Student: The target is D-glycero-beta-D-manno-heptose 1-phosphate adenylyltransferase from Flavobacteriales.

Target sequence: MSNAKIISLSQAEMDAEHWKSNGKTVVFTNGVFDIMHKGHCQYLKEASKMGDRLIIGLNSDASVKRLGKGDKRPINDQDARAFVLSCLYFIDAIVVFDQDTPLEIIQVIKPNILVKGGDYYESETDKSSDKYIVGSDIVKEEGGKVRTIDLVEGYSTTSIIEKMKNG

Starting minibinder sequence: SIEEIFEAVANADPSQRRALARETYDAAYEARQQRGRGEISDEEYQLMFATLYYLYQHLKTDDEEAARRYLEAARYYLELLRRLRQ

The two are predicted to dock like this:
Amino acid sequence: MSNAKIISLSQAEMDAEHWKSNGKTVVFTNGVFDIMHKGHCQYLKEASKMGDRLIIGLNSDASVKRLGKGDKRPINDQDARAFVLSCLYFIDAIVVFDQDTPLEIIQVIKPNILVKGGDYYESETDKSSDKYIVGSDIVKEEGGKVRTIDLVEGYSTTSIIEKMKNG
Amino acid sequence: SIEEIFEAVANADPSQRRALARETYDAAYEARQQRGRGEISDEEYQLMFATLYYLYQHLKTDDEEAARRYLEAARYYLELLRRLRQ
């Protein structure tokens, strides 16, 4: 059975336009979301609370490999990562992207709220800074907002593996 | 039907645009659900979605040239859908 939340960019564009035309606040965030854990779920749930609809940009396998996270990443392929995300009731749409960044998705969707982790700066304007949020300039120009959510300590693929070994 | 939606959109006056945009969106959403339930093939879904997407864009734009191009694109994909269904 095909998953109705895992959609093309054109479908997400149409959904976002429709939602915004009806007064809904569209939230966007992106990531790899490889091995899902409590920290991911808390982050995504908090992002969803900032508006009425949550769209996720999900790195494709090829995109992840170019990020230099090692030969074995991603551990779960993009179909598996997307499927797991789609099971979260507060996620409305998932768009897989092959580019190095979600810039195209942000340009097309023009979300009301762009969300990143707390290790980025909401007000950063220097695009060469590692604290810069890709697409933040576009969102702000369109009257939208950029927000960060503090990262949950102690949850990572590494700490899960360590707990499995030490149990 | 998608043909009925196309005819309504092609003949719409400005007062009908919001209602037809909603109807067009609802049809696209229903096609997505039909694909998810296995009731239509990927190919049939893609042609239905392309038709409805361009009808929706036609209804949303105030640019007359873009509106004509969107309607022509929708007509093109509707014709492909008709051929697929034969």

All structures and binding effects discussed here are computed, not measured.

The first candidate has R18M and R32A. What do those binder residues touch?

Tutor: R18 grazes target S21, while R32 packs against target A4 and I7 and forms a salt bridge with D15. The pair is predicted to weaken binding greatly, and no reliable pose emerges. Alanine has neither arginine's reach nor its charge, a plausible cause, though R18M may contribute. The starting design remains the template.

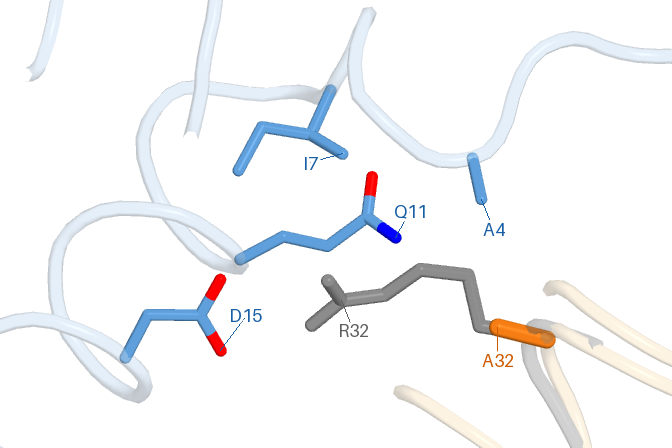
R32A laid onto the earlier pose near target A4, I7, Q11 and D15, with the old side chain gray, the new one orange and target residues blue. In every panel, a dashed line is a polar contact in that particular model; a bond that most other predictions lack is treated as absent in the text.

Student: What about T24M with K60S?

Tutor: Binder T24 brushes target M14, and K60 hydrogen-bonds to target S21. This candidate is predicted to bind much more weakly, and its placement is uncertain. Serine may be too short to stand in for lysine, or methionine may fit poorly beside M14.

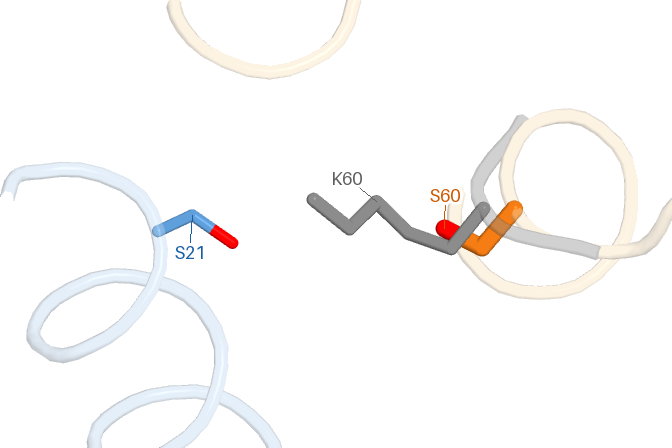
K60S laid onto the earlier pose, with target S21.

Student: And T24V with L80M?

Tutor: T24 has only that light touch on M14, and binder L80 has no lasting target contact. Predicted binding is essentially unchanged, so the template stays. Neither new residue holds a contact. K60 loses its hydrogen bond to S21, which suggests that this bond is dispensable.

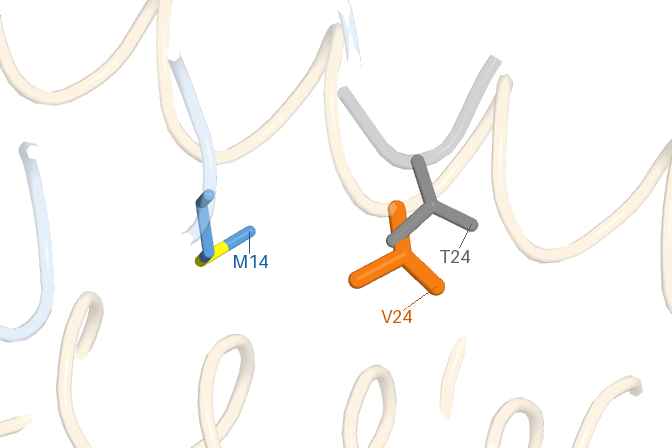
T24V beside target M14.

Student: How do R32I and Y56V fare?

Tutor: R32 spans target A4, I7 and D15, and binder Y56 lies against target M14 and E17. Replacing both is computed to be strongly unfavorable, with no trustworthy pose. Both new side chains are shorter and branched, and isoleucine cannot pair with an aspartate, so either site could be responsible.

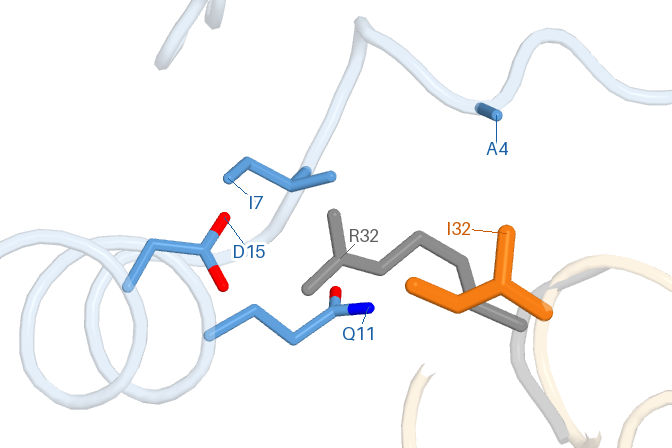
R32I laid onto the earlier pose, with target A4, I7, Q11 and D15.

Student: What happens with R35Q and Q57A?

Tutor: Binder R35 hydrogen-bonds to target S2, and Q57 skims target E13 and E17. These substitutions are predicted to weaken binding and are not kept. The pose is too uncertain to show which matters.

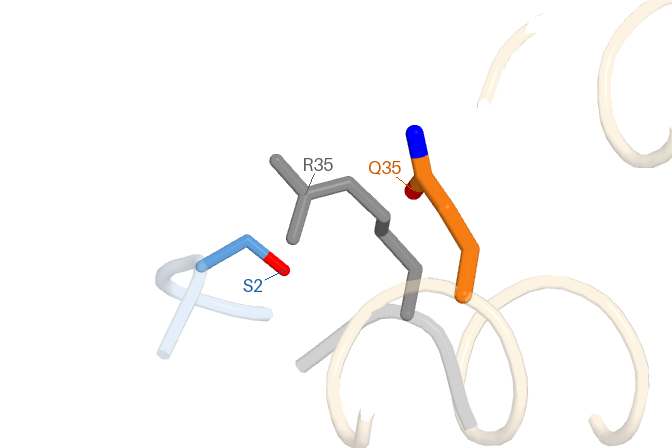
R35Q with target S2.

Student: Suppose T24V is paired with R32Q?

Tutor: That alters the faint M14 contact and the arginine that meets A4, I7 and D15. The candidate is predicted to bind far more weakly and has no dependable pose. Since T24V was tolerated earlier, R32Q is the likely cause. Glutamine can hydrogen-bond, but it is shorter and offers D15 no positive charge.

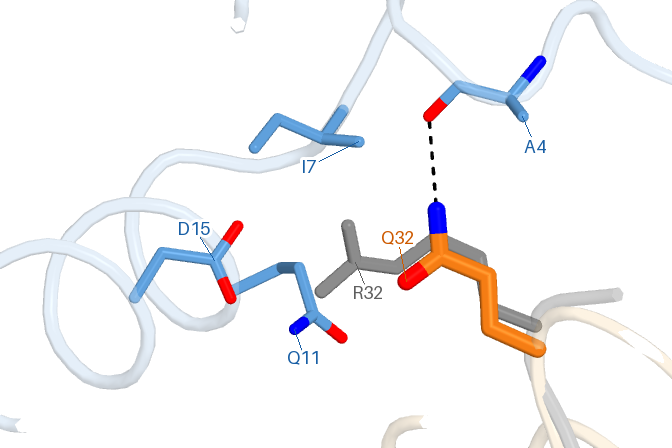
R32Q with target A4, I7, Q11 and D15.

Student: What about F49V and Y56K?

Tutor: Binder F49 covers target S10, Q11 and M14, and Y56 rests on M14 and E17. Predicted binding holds about level, and the template is unchanged. V49 reaches only Q11, while K56 packs on M14 and forms a salt bridge with E17. R32 adds packing on Q11 and hydrogen bonds to the backbone of target A4 and D92. Those gains may offset the smaller side chain at 49 and the loss of Y45's packing on Q11 and K60's bond to S21.

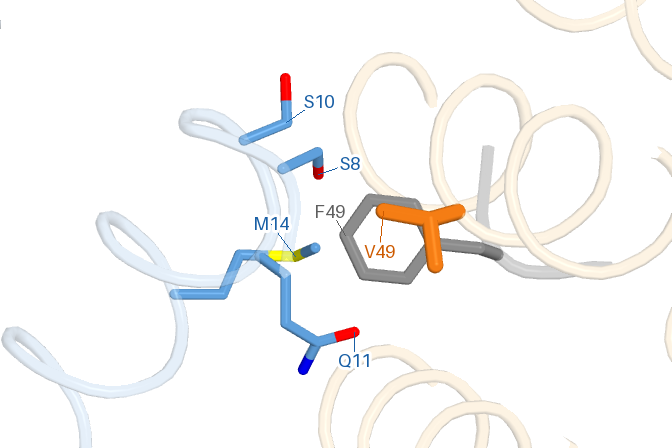
F49V with target S8, S10, Q11 and M14.

Student: And Y45S with Q57K?

Tutor: Binder Y45 packs against and hydrogen-bonds to target Q11, whereas Q57 only skims E13 and E17. Together the substitutions are predicted to strengthen binding greatly, and this candidate becomes the template. S45 makes no lasting contact, but K57 forms a salt bridge with E13. A positive charge suits this acidic stretch of the target helix and may explain the gain, although neither substitution is seen alone.

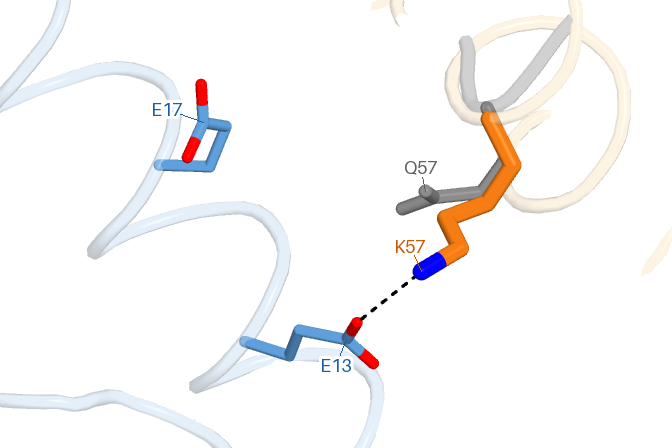
Q57K with target E13 and E17.

Student: On that template, what do Q33M and Y56F do?

Tutor: Binder Q33 just reaches target A4, and Y56 packs on M14 and E17. The candidate is predicted to bind more tightly and takes over as the template. M33 now packs on A4, and F56 keeps the tyrosine's partners. Methionine plausibly suits alanine's nonpolar methyl group, and the ring at 56 seems not to need a hydroxyl. Either change could supply the gain.

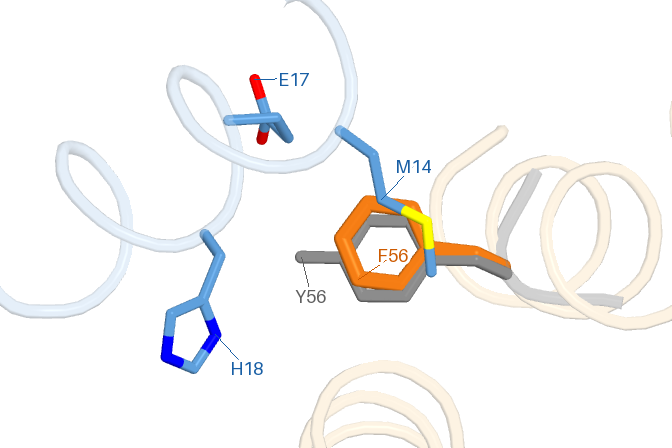
Y56F with target M14, E17 and H18.

Student: How about R32E and F56W?

Tutor: R32 holds A4, I7 and D15, and F56 sits on M14 and E17. This combination is computed to be highly unfavorable. E32 merely brushes Q11, while W56 extends its packing to E13. Binder Y53 picks up M14, but A28 loses it, and K60 loses its S21 bond. Putting a negative charge where D15 had a positive partner probably hurts, and the larger ring may also disturb its neighbors.

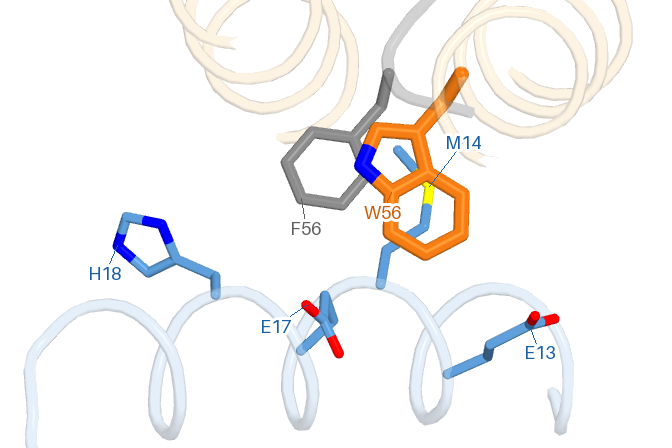
F56W with target E13, M14, E17 and H18.

Student: What do you expect from Y25S and R35H?

Tutor: Binder Y25 packs on target M14, D15 and H18 and hydrogen-bonds to D15, while R35 bonds to S2. There is little predicted change in binding, so the template stands. The pose shifts, with S25 against E17 and H18 and H35 out of steady contact. Binder R22 meets target S21, and D26 hydrogen-bonds to target H18 and N22, while R32 leaves I7 and Y53 leaves E13. The new arrangement seems to compensate for what it gives up.

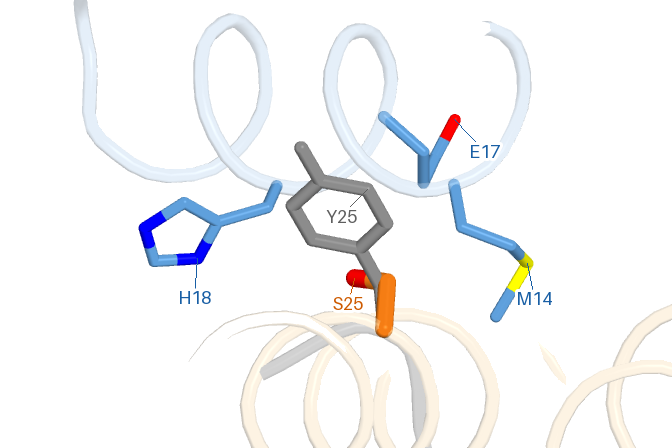
Y25S with target M14, E17 and H18, the old binder laid onto the new pose.

Student: And L52Y with Y53L?

Tutor: Binder L52 grazes M14. Y53 packs on target S10 and E13 and hydrogen-bonds to E13. The pair is predicted to weaken binding and is set aside. Y52 still only grazes M14, L53 packs on M14 in place of S10 and E13, and R32 loses I7. Leucine has no hydroxyl for E13, and the added tyrosine apparently offers little in return.

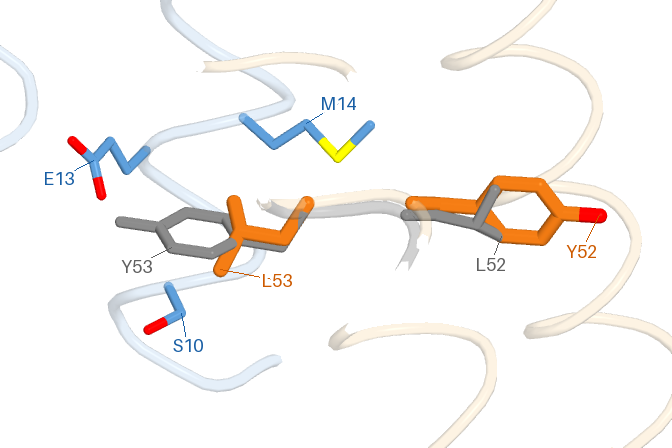
Y53L and L52Y with target S10, E13 and M14.

Student: What about T24W and K60Y?

Tutor: T24 lightly touches M14. In this template, K60 packs on E17, forms a salt bridge with it and hydrogen-bonds to S21. A much weaker interaction is predicted. Y60 retains only the packing on E17. W24 and Y53 now pack on M14, and F56 on E13, but Y25 and A28 lose M14, and Y25 also loses its packing on D15. Both the missing charge and crowding by tryptophan could be costly.

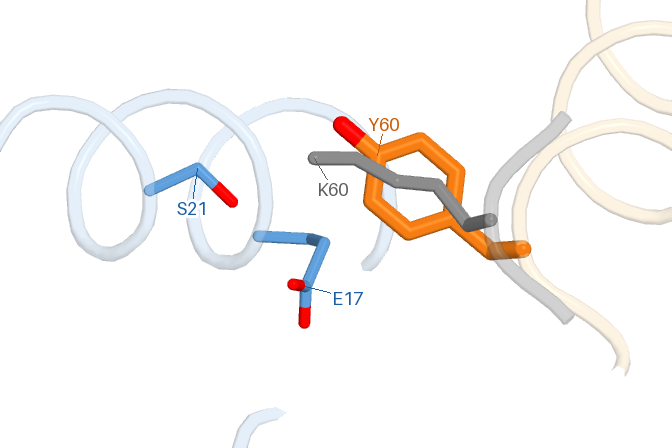
K60Y with target E17 and S21.

Student: And R32Q together with F49L?

Tutor: R32 contacts A4, I7 and D15, and F49 here packs on S10 and Q11. The substitutions are predicted to weaken binding sharply, leaving no credible pose. This echoes the earlier R32Q candidate, so losing the arginine may be enough, and the effect of leucine remains unclear.

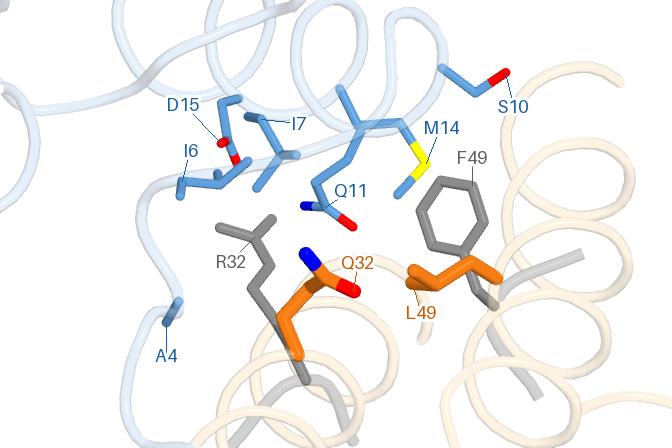
R32Q and F49L with target A4, I6, I7, S10, Q11, M14 and D15.

Student: How does T24F with F56I turn out?

Tutor: T24 sits at the edge of M14, and F56 covers M14 and E17. The candidate is predicted to bind much more weakly. The pose moves, leaving F24 without a lasting contact and I56 on M14 only. Y25 trades D15 for E17 and A28 loses M14, while R22 reaches S21 and D26 bonds to H18. Extra bulk at 24 or shorter reach at 56 may unsettle the fit around M14.

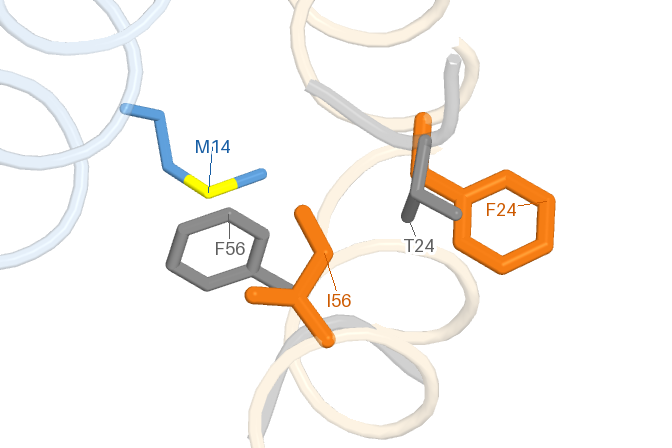
F56I and T24F with target M14, the old binder laid onto the new pose.

Student: What do G36V and S45F do?

Tutor: Binder G36 makes a backbone-to-backbone hydrogen bond with target S2, and S45 has no stable contact. The pair is computed to be favorable and becomes the template. V36 packs on target S2, N3 and A4, and F45 packs on Q11. Each adds nonpolar surface where there was little, so both may help.

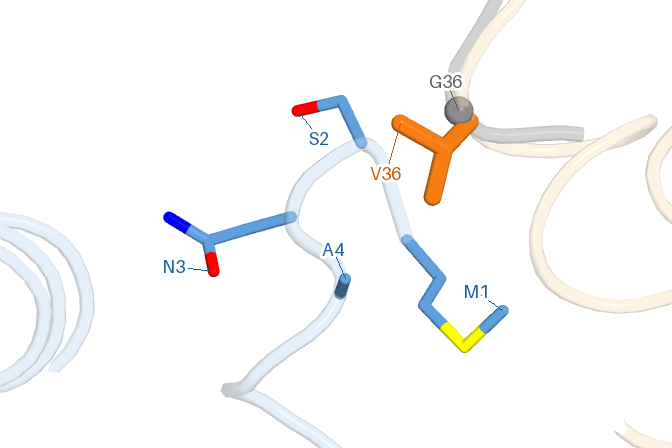
G36V with target M1, S2, N3 and A4.

Student: And T24I with K60R?

Tutor: T24 brushes M14, while K60 pairs with E17 and bonds to S21. Predicted binding stays about the same, and the template is retained. I24 packs on M14, and R60 keeps the packing and salt bridge with E17 but not the S21 bond. R22 gains H18 and F56 gains E13, while Y25 loses M14 and its hydrogen bond to D15. Preserving the positive charge may be why this change at 60 is tolerated.

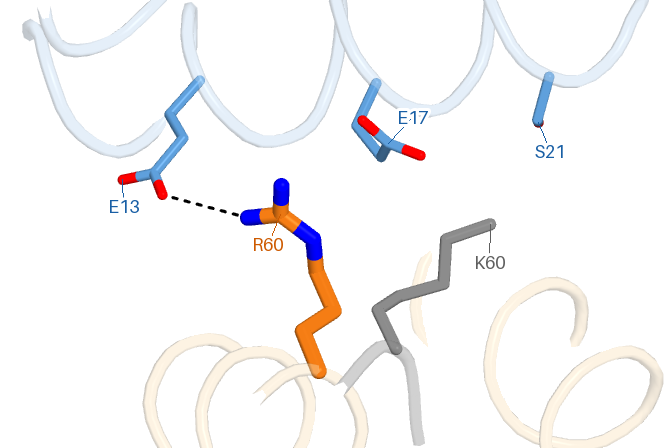
K60R with target E13, E17 and S21.

Student: Which design comes out best overall?

Tutor: The template carrying Q33M, G36V, Y45F, Y56F and Q57K, with position 45 having passed through serine. It is predicted to bind far more tightly than the start, with a confidently modelled interface.

Final sequence: SIEEIFEAVANADPSQRRALARETYDAAYEARMQRVRGEISDEEFQLMFATLYYLFKHLKTDDEEAARRYLEAARYYLELLRRLRQ

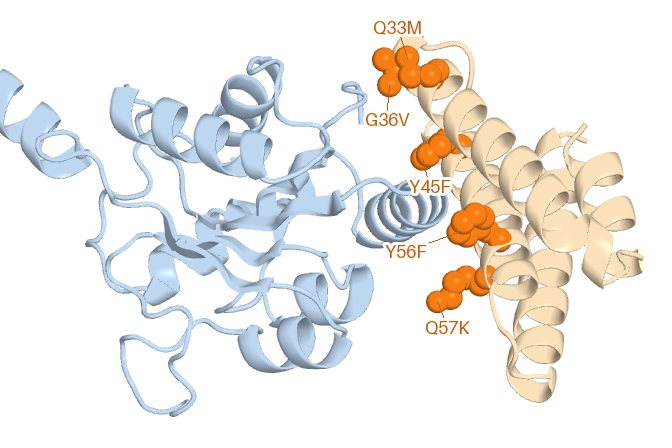
The whole final complex, with the target pale blue, the binder pale orange and side chains that differ from the start as orange spheres.

Student: So what does this target want from a binder?

Tutor: The predictions favor positive charges facing the acidic residues of its N-terminal helix: binder R32 for target D15, K57 for E13, and lysine or arginine at 60 for E17. R32 also packs on A4 and I7, and every candidate that replaces it is predicted to bind far more weakly.

Around target M14, they favor packing by binder Y25, A28, F49 and F56, with tyrosine hydroxyls at 25 and 53 bonding to D15 and E13. Positions 25 and 49 show some latitude when other contacts compensate. Nonpolar M33 and V36 suit the target's N-terminal loop, and F45 suits Q11.

They argue against a neutral or acidic residue at 32, losing the charge at 60 or the tyrosine at 53, aromatic bulk at 24, and valine, isoleucine or tryptophan at 56. Because the substitutions come in pairs, these individual preferences are inferences, with the strongest case for keeping R32.